Q: The target is an excisionase family DNA binding domain-containing protein from Erysipelotrichales: MAKKILLRASDVAEMLDVSISKAYKIIHEANEKLEKMNKLTIRGRIPYEYLNDILYFSESKVNKEDE

The starting nanobody, numbered sequentially along its chain: QVQLQESGGGLVQAGGSLRLSCAASGNTDIILSRGWYRQAPGKEREFVAAINILGNINYADSVKGRFTISRDNAKNTVYLQMNSLKPEDTAVYYCASNNGLYWGQGTQVTVSS

Folding the sequences together gives this model.
């Protein structure tokens, strides 16, 4: 399986077993949050690492907060 | 926007049980995970338990075997069943979604000896 750094809606839909429409909503919301953090985004793409961060809680990430 | 509302906190004697609820409203389609953190006075907020859209469940070592996280997708609600409570479980318990992108206001749990 090829390693991907940026995921499309089809990748998100397959990974999460959700509709393509819901996958686009997920990507849109994620990119709005990243932009508020002054991070660069690509429309219709989500970083794999970011998606993984919001799927899996960890003790090392307990202090992440939005302003 | 996602809103998270905790309920079910209170005062309980050591050895007792409580069930916390976290109801979600608003744009719930983008919620991929929910979990519980807790913070005692003068301490850092610490992870308790989480569940995600894929069914992955994780617990802090300090609560394994005593706490159980579950969800009711029809009600958009996540539960934390807390059994065998100890005074050291006393804290404000916060519901969070998407690994801390959204937070509830917190509910107090106090365990007396």
């Amino acid at each position: 399986m090829a390693k991907k750094i940026l995921l499309r809606a089809s990748d998100v839909a397959e990974m999460l077993d959700v509709s393509i429409s819901k996958a686009y909503k997920i990507i849109h919301e994620a990119n709005e949050k990243l932009e508020k953090m002054n991070k660069l985004t690509i429309r219709g793409r989500i970083p794999y690492e970011y998606l993984n961060d919001i799927l899996y809680f960890s003790e090392s990430k307990v202090n992440k907060e939005d302003e | 926007q996602v809103q998270l509302q905790e309920s079910g906190g209170g005062l309980v004697q050591a050895g007792g049980s409580l069930r916390l609820s976290c109801a979600a409203s608003g744009n719930t389609d983008i919620i991929l995970s929910r979990g519980w953190y807790r913070q005692a006075p003068g301490k850092e907020r610490e992870f308790v338990a989480a569940i995600n859209i894929l069914g992955n469940i994780n617990y802090a070592d300090s609560v394994k075997g005593r706490f159980t996280i579950s969800r009711d997708n029809a009600k958009n609600t996540v539960y934390l069943q807390m059994n065998s409570l100890k005074p050291e479980d006393t804290a404000v318990y916060y519901c969070a979604s998407n690994n801390g992108l959204y937070w509830g206001q917190g509910t107090q749990v106090t365990v007396s000896s």

A: All structures and binding outcomes here are computed predictions, not measurements.

Q: If I introduce I30R, does predicted binding go down?

A: Yes, it drops sharply. The binder's Ile30, in CDR1, rests against target Lys25 and Glu29. Arginine yields no reliable pose, perhaps because its positive charge sits badly near Lys25.

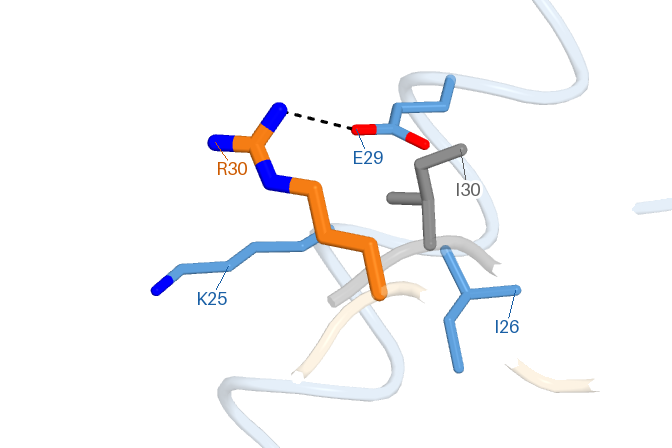
I30R near target Lys25, Ile26 and Glu29, with the old side chain gray, the new one orange and target residues blue. In every panel, a dashed line is a polar contact in that particular model; some don't hold up in repeat predictions, and the text doesn't count them.

Q: Does the N52F variant hold the target more tightly?

A: Seemingly not; its predicted grip loosens greatly. In CDR2, Asn52 touches target Leu55 and hydrogen-bonds to its backbone. Phenylalanine cannot make that bond and may be too bulky; the complex becomes uncertain.

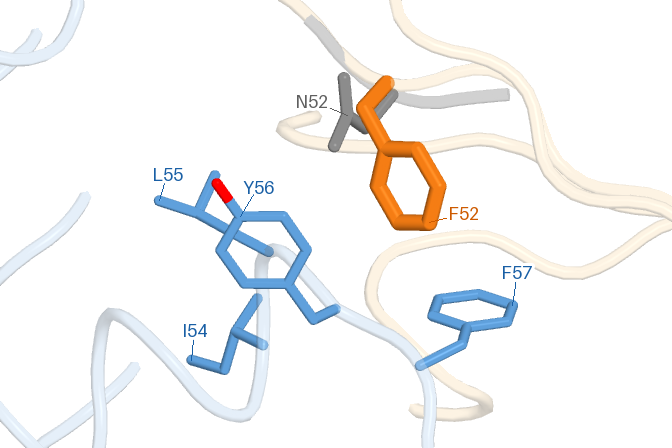
N52F near target Ile54, Leu55, Tyr56 and Phe57.

Q: Does L101S improve complementarity at the interface?

A: Yes, predicted binding improves. In CDR3, Leu101 leans on target Ile54, while serine instead hydrogen-bonds through its backbone to target Lys33. Removing the branched side chain may let the loop settle. L101S enters the baseline.

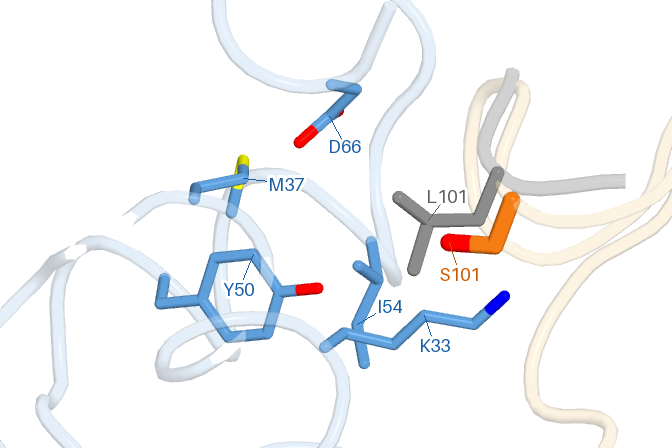
L101S near target Lys33, Tyr50 and Ile54.

Q: Does I30V+S33G outperform the baseline?

A: No, it underperforms in the prediction. Val30 still meets target Lys25 and Glu29. Ser33, in CDR1, hydrogen-bonds to the target's Ile54 backbone and touches Leu55 and Phe57, whereas glycine only grazes Phe57. That loss is the likelier cause, though neither mutation appears alone.

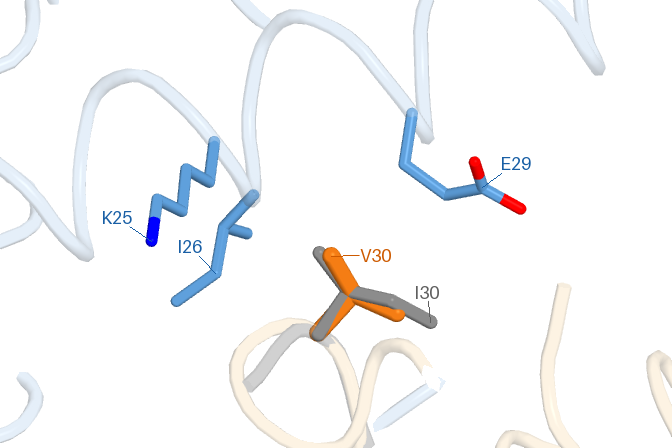
I30V near target Lys25, Ile26 and Glu29.

Q: Does N58T make this a weaker binder?

A: Not weaker, just about equivalent in the model. Asn58 in CDR2 only brushes target Phe57, and threonine makes no lasting contact, so little seems at stake. The baseline keeps Asn58.

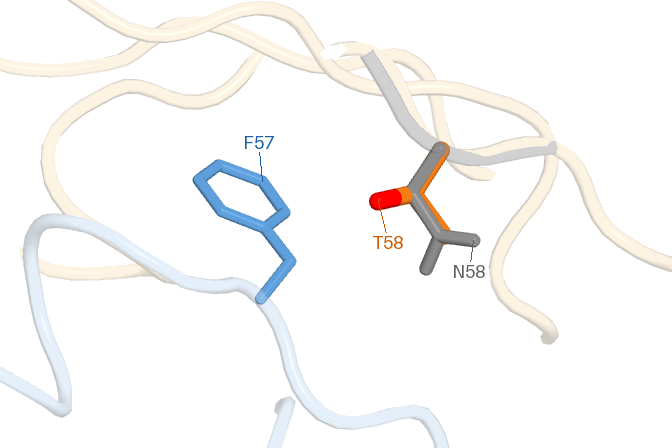
N58T near target Phe57.

Q: If I introduce N98S+Y102Q, does predicted binding go down?

A: Yes, steeply. In CDR3, Asn98 lies against target Ile54, while Tyr102 hydrogen-bonds to Glu29 and touches Lys33. With both shortened, no dependable pose emerges, and either mutation could be responsible.

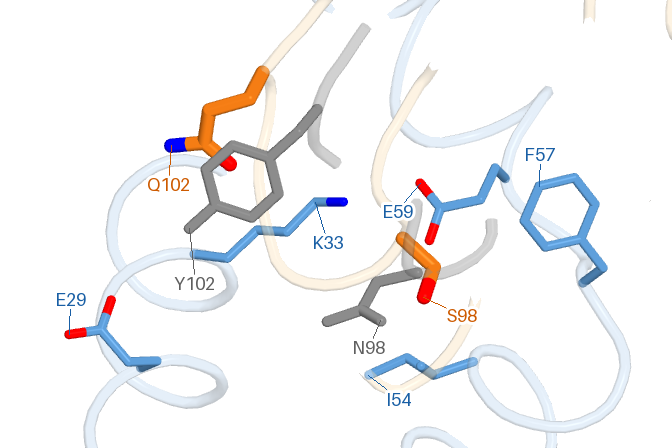
N98S+Y102Q near target Glu29, Lys33, Ile54 and Phe57.

Q: Does L54V+G100I hold on more tightly?

A: Seemingly not; its predicted grip stays similar. Valine preserves the hydrophobic contact between CDR2's Leu54 and target Leu16. Gly100 in CDR3 has no stable partner, and isoleucine merely skims target Val62, Asn63 and Glu65. Binder Asp29 and Ala96 pick up packing on target Lys25 and Phe57, respectively, to no evident benefit. Neither mutation is kept.

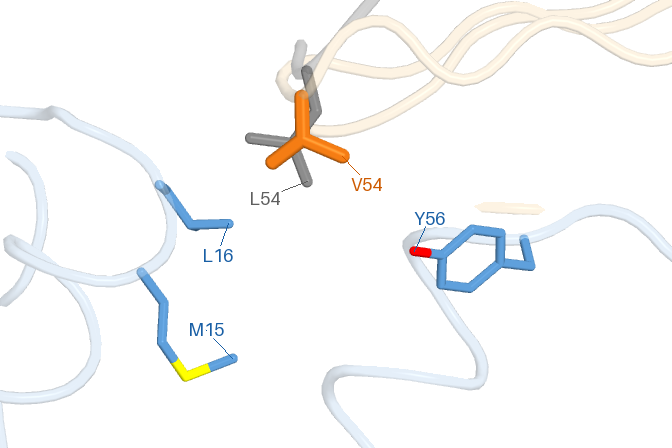
L54V near target Met15, Leu16 and Tyr56.

Q: Does G35Y+N52H improve complementarity?

A: No, predicted binding worsens greatly. His52 retains asparagine's bond to the target's Leu55 backbone. Gly35 in CDR1 lightly touches target Phe57, while tyrosine grazes Ile54 instead. Binder Ser33 and Tyr37 lose Phe57, and Leu32 loses target Leu16. Either added ring might be prying the surfaces apart.

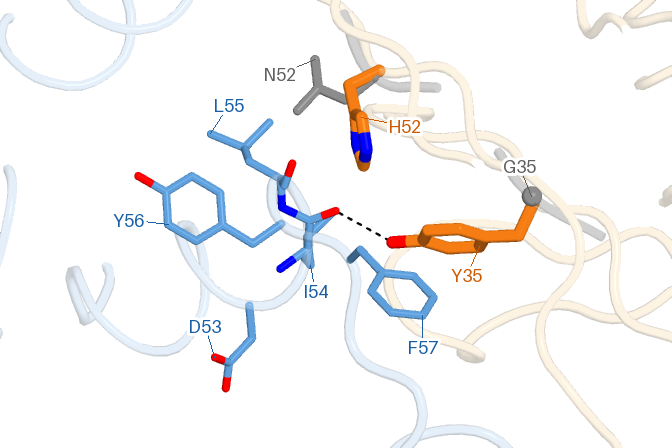
G35Y+N52H near target Ile54, Leu55, Tyr56 and Phe57.

Q: Does S101M outperform the baseline?

A: Yes, the model ranks it higher. Methionine keeps serine's backbone bond to target Lys33 and adds packing along the helix at Glu29, Ala30 and Lys33. Its flexible, unbranched chain may fit where leucine's does not. Elsewhere, binder Asn58 bonds to the target's Tyr56 backbone, though binder Asp29 loses its salt bridge to Lys22. Met101 is carried forward.

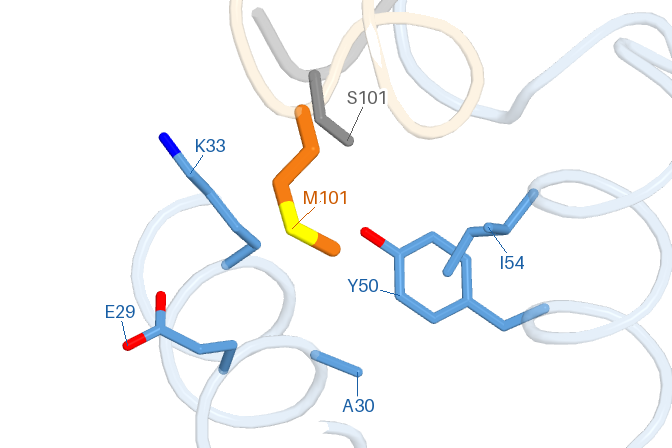
S101M near target Glu29, Ala30, Lys33 and Ile54.

Q: Does L32I+A96S make this a weaker binder?

A: Not weaker; stronger, in fact, by prediction. Like leucine, Ile32 in CDR1 nestles among the target's hydrophobic Leu16, Ile26, Ile54 and Leu55. Ser96 in CDR3 touches target Phe57 as alanine does, and binder Asn99 gains contact with Ile54. Such similar contacts do not reveal which mutation helps. Both join the baseline.

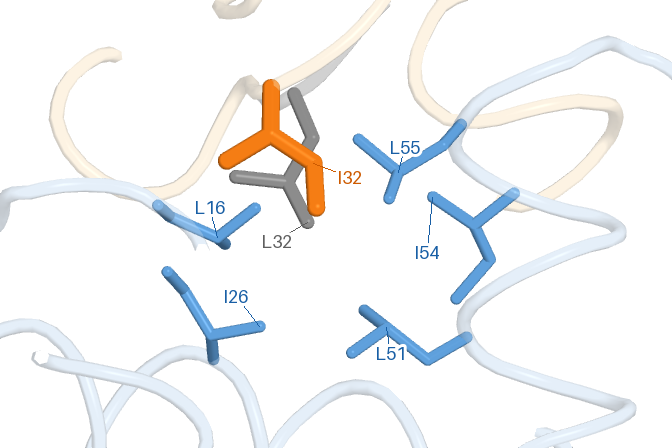
L32I near target Leu16, Ile26, Ile54 and Leu55.

Q: If I introduce I30K, does predicted binding go down?

A: Yes, it plummets. Ile30 now lies against target Lys25, Ile26 and Glu29, and lysine, like arginine, leaves the pose unresolved. A long, positive side chain seems a poor substitute for compact nonpolar packing, even with Glu29 nearby.

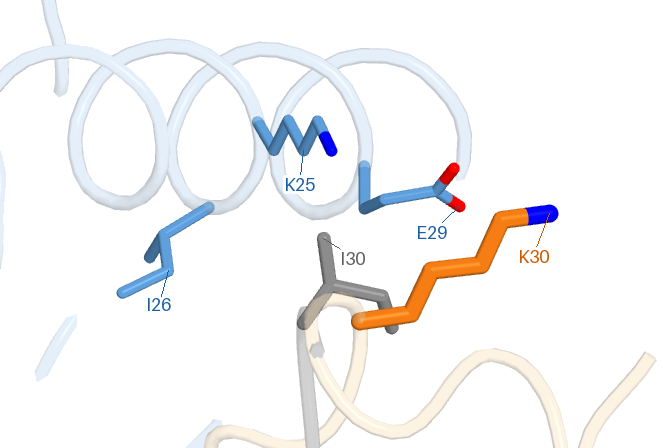
I30K near target Lys25, Ile26 and Glu29.

Q: Does N99F hold on more tightly?

A: Seemingly not; its predicted grip loosens. Asn99 in CDR3 hydrogen-bonds to the backbones of target Asp53 and Ser58 and touches Asp53, Ile54 and Phe57. Phenylalanine extends the packing to Ser58 and Glu59 but forfeits those bonds, which probably matter more. Binder Met101 also loses target Glu29.

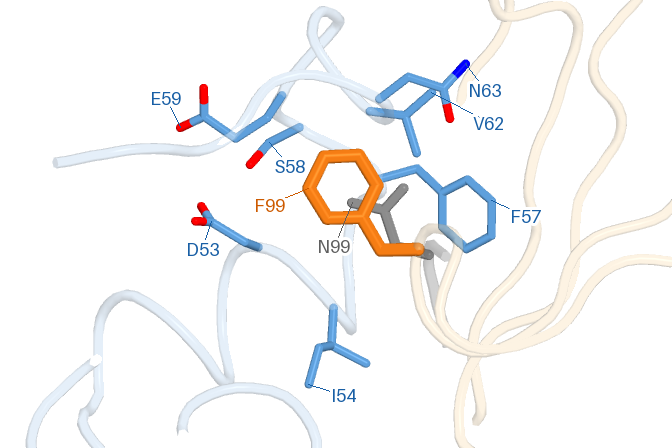
N99F near target Asp53, Ile54, Phe57, Ser58 and Glu59.

Q: Does S33W+N52T improve complementarity?

A: No, predicted binding is much worse. Trp33 touches target Ile54 and Thr52 touches Leu55, but the hydrogen bonds to those backbones vanish. The binder shifts, and its Tyr37, Ala50 and Ser96 all lose target Phe57. Tryptophan's bulk may force the move, but the mutations' effects cannot be separated.

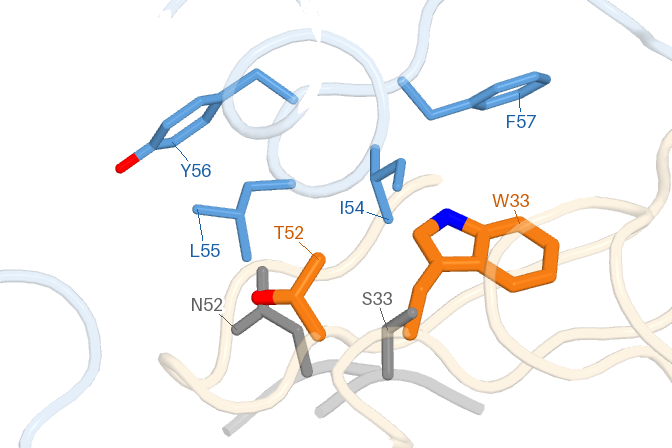
S33W+N52T near target Ile54, Leu55, Tyr56 and Phe57.

Q: Does N99K outperform the baseline?

A: No, it is predicted to underperform by far. Lysine forms a salt bridge with target Asp53 but gives up asparagine's bonds to the Asp53 and Ser58 backbones and its contact with Ile54. Binder Met101 again loses target Glu29. As with phenylalanine, the new contact apparently cannot replace those hydrogen bonds.

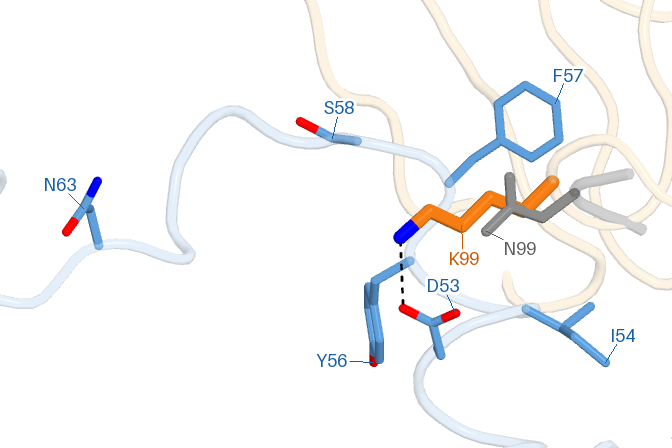
N99K near target Asp53, Ile54, Phe57 and Ser58.

Q: Does G100N make this a weaker binder?

A: Not weaker; the prediction is about level. Gly100's backbone now hydrogen-bonds to target Lys33, while asparagine only brushes Lys33 and Asn63. Binder Ile53 gains contact with target Leu16, perhaps compensating. The baseline keeps glycine.

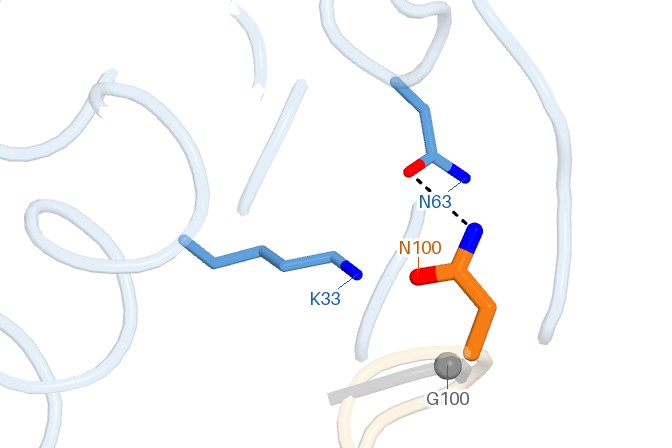
G100N near target Lys33 and Asn63.

Q: If I introduce N52W, does predicted binding go down?

A: Yes, heavily. Tryptophan retains the bond to the target's Leu55 backbone and adds contact with Tyr56. However, binder Asn56 loses Tyr56, Asn99 trades its bond to target Ser58 for one to Tyr56, and Met101 loses target Glu29. As with phenylalanine, bulk seems to be the problem even when a hydrogen bond survives.

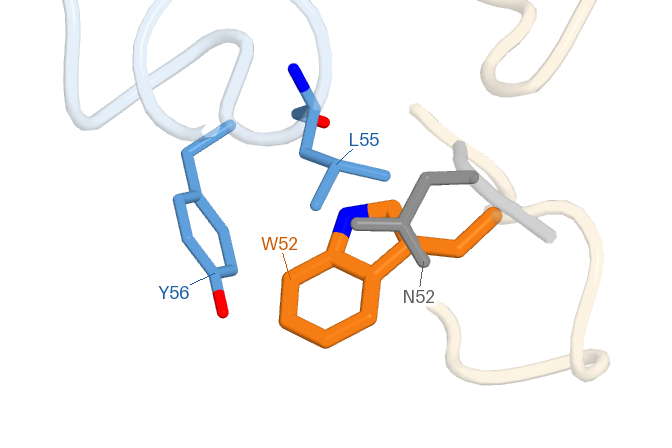
N52W near target Leu55 and Tyr56.

Q: Which design comes out best?

A: The one carrying L32I+A96S+L101M, predicted with a confident interface and to bind far better than the start: QVQLQESGGGLVQAGGSLRLSCAASGNTDIIISRGWYRQAPGKEREFVAAINILGNINYADSVKGRFTISRDNAKNTVYLQMNSLKPEDTAVYYCSSNNGMYWGQGTQVTVSS

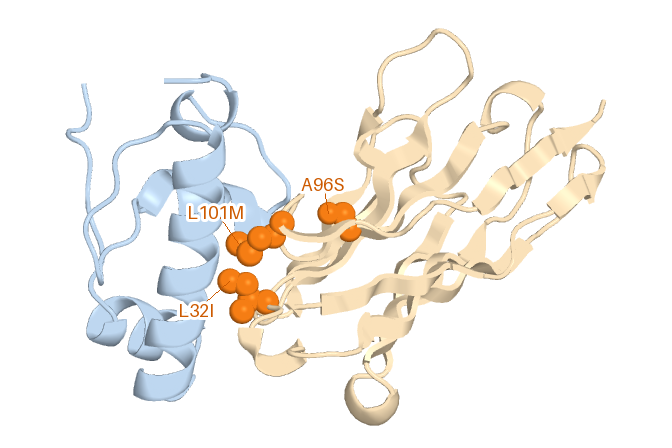
The final complex, with the target pale blue, the binder pale orange and side chains that differ from the start as orange spheres.

Q: What does this target want from a binder?

A: The predictions favor hydrophobic packing combined with small polar side chains that reach the target's backbone. Binder Ile32 covers the patch formed by Leu16, Ile26, Ile54 and Leu55, while Tyr37, Phe47, Ala50 and Ser96 surround target Phe57. Binder Ser33, Asn52 and Asn99 bond to the backbone at target Ile54, Leu55, and Asp53 and Ser58, respectively.

Along the target's helix, the models favor compact, nonpolar Ile30 beside Lys25 and Ile26, flexible Met101 against Glu29 and Ala30, and Tyr102 bonded to Glu29. Binder positions 54, 58 and 100 appear to tolerate the substitutions tried.

The predictions argue against positive charge at binder positions 30 and 99 and large rings at 52 and 99. Evidence from paired mutations also cautions against altering Ser33, enlarging Gly35, or shortening Asn98 and Tyr102 together.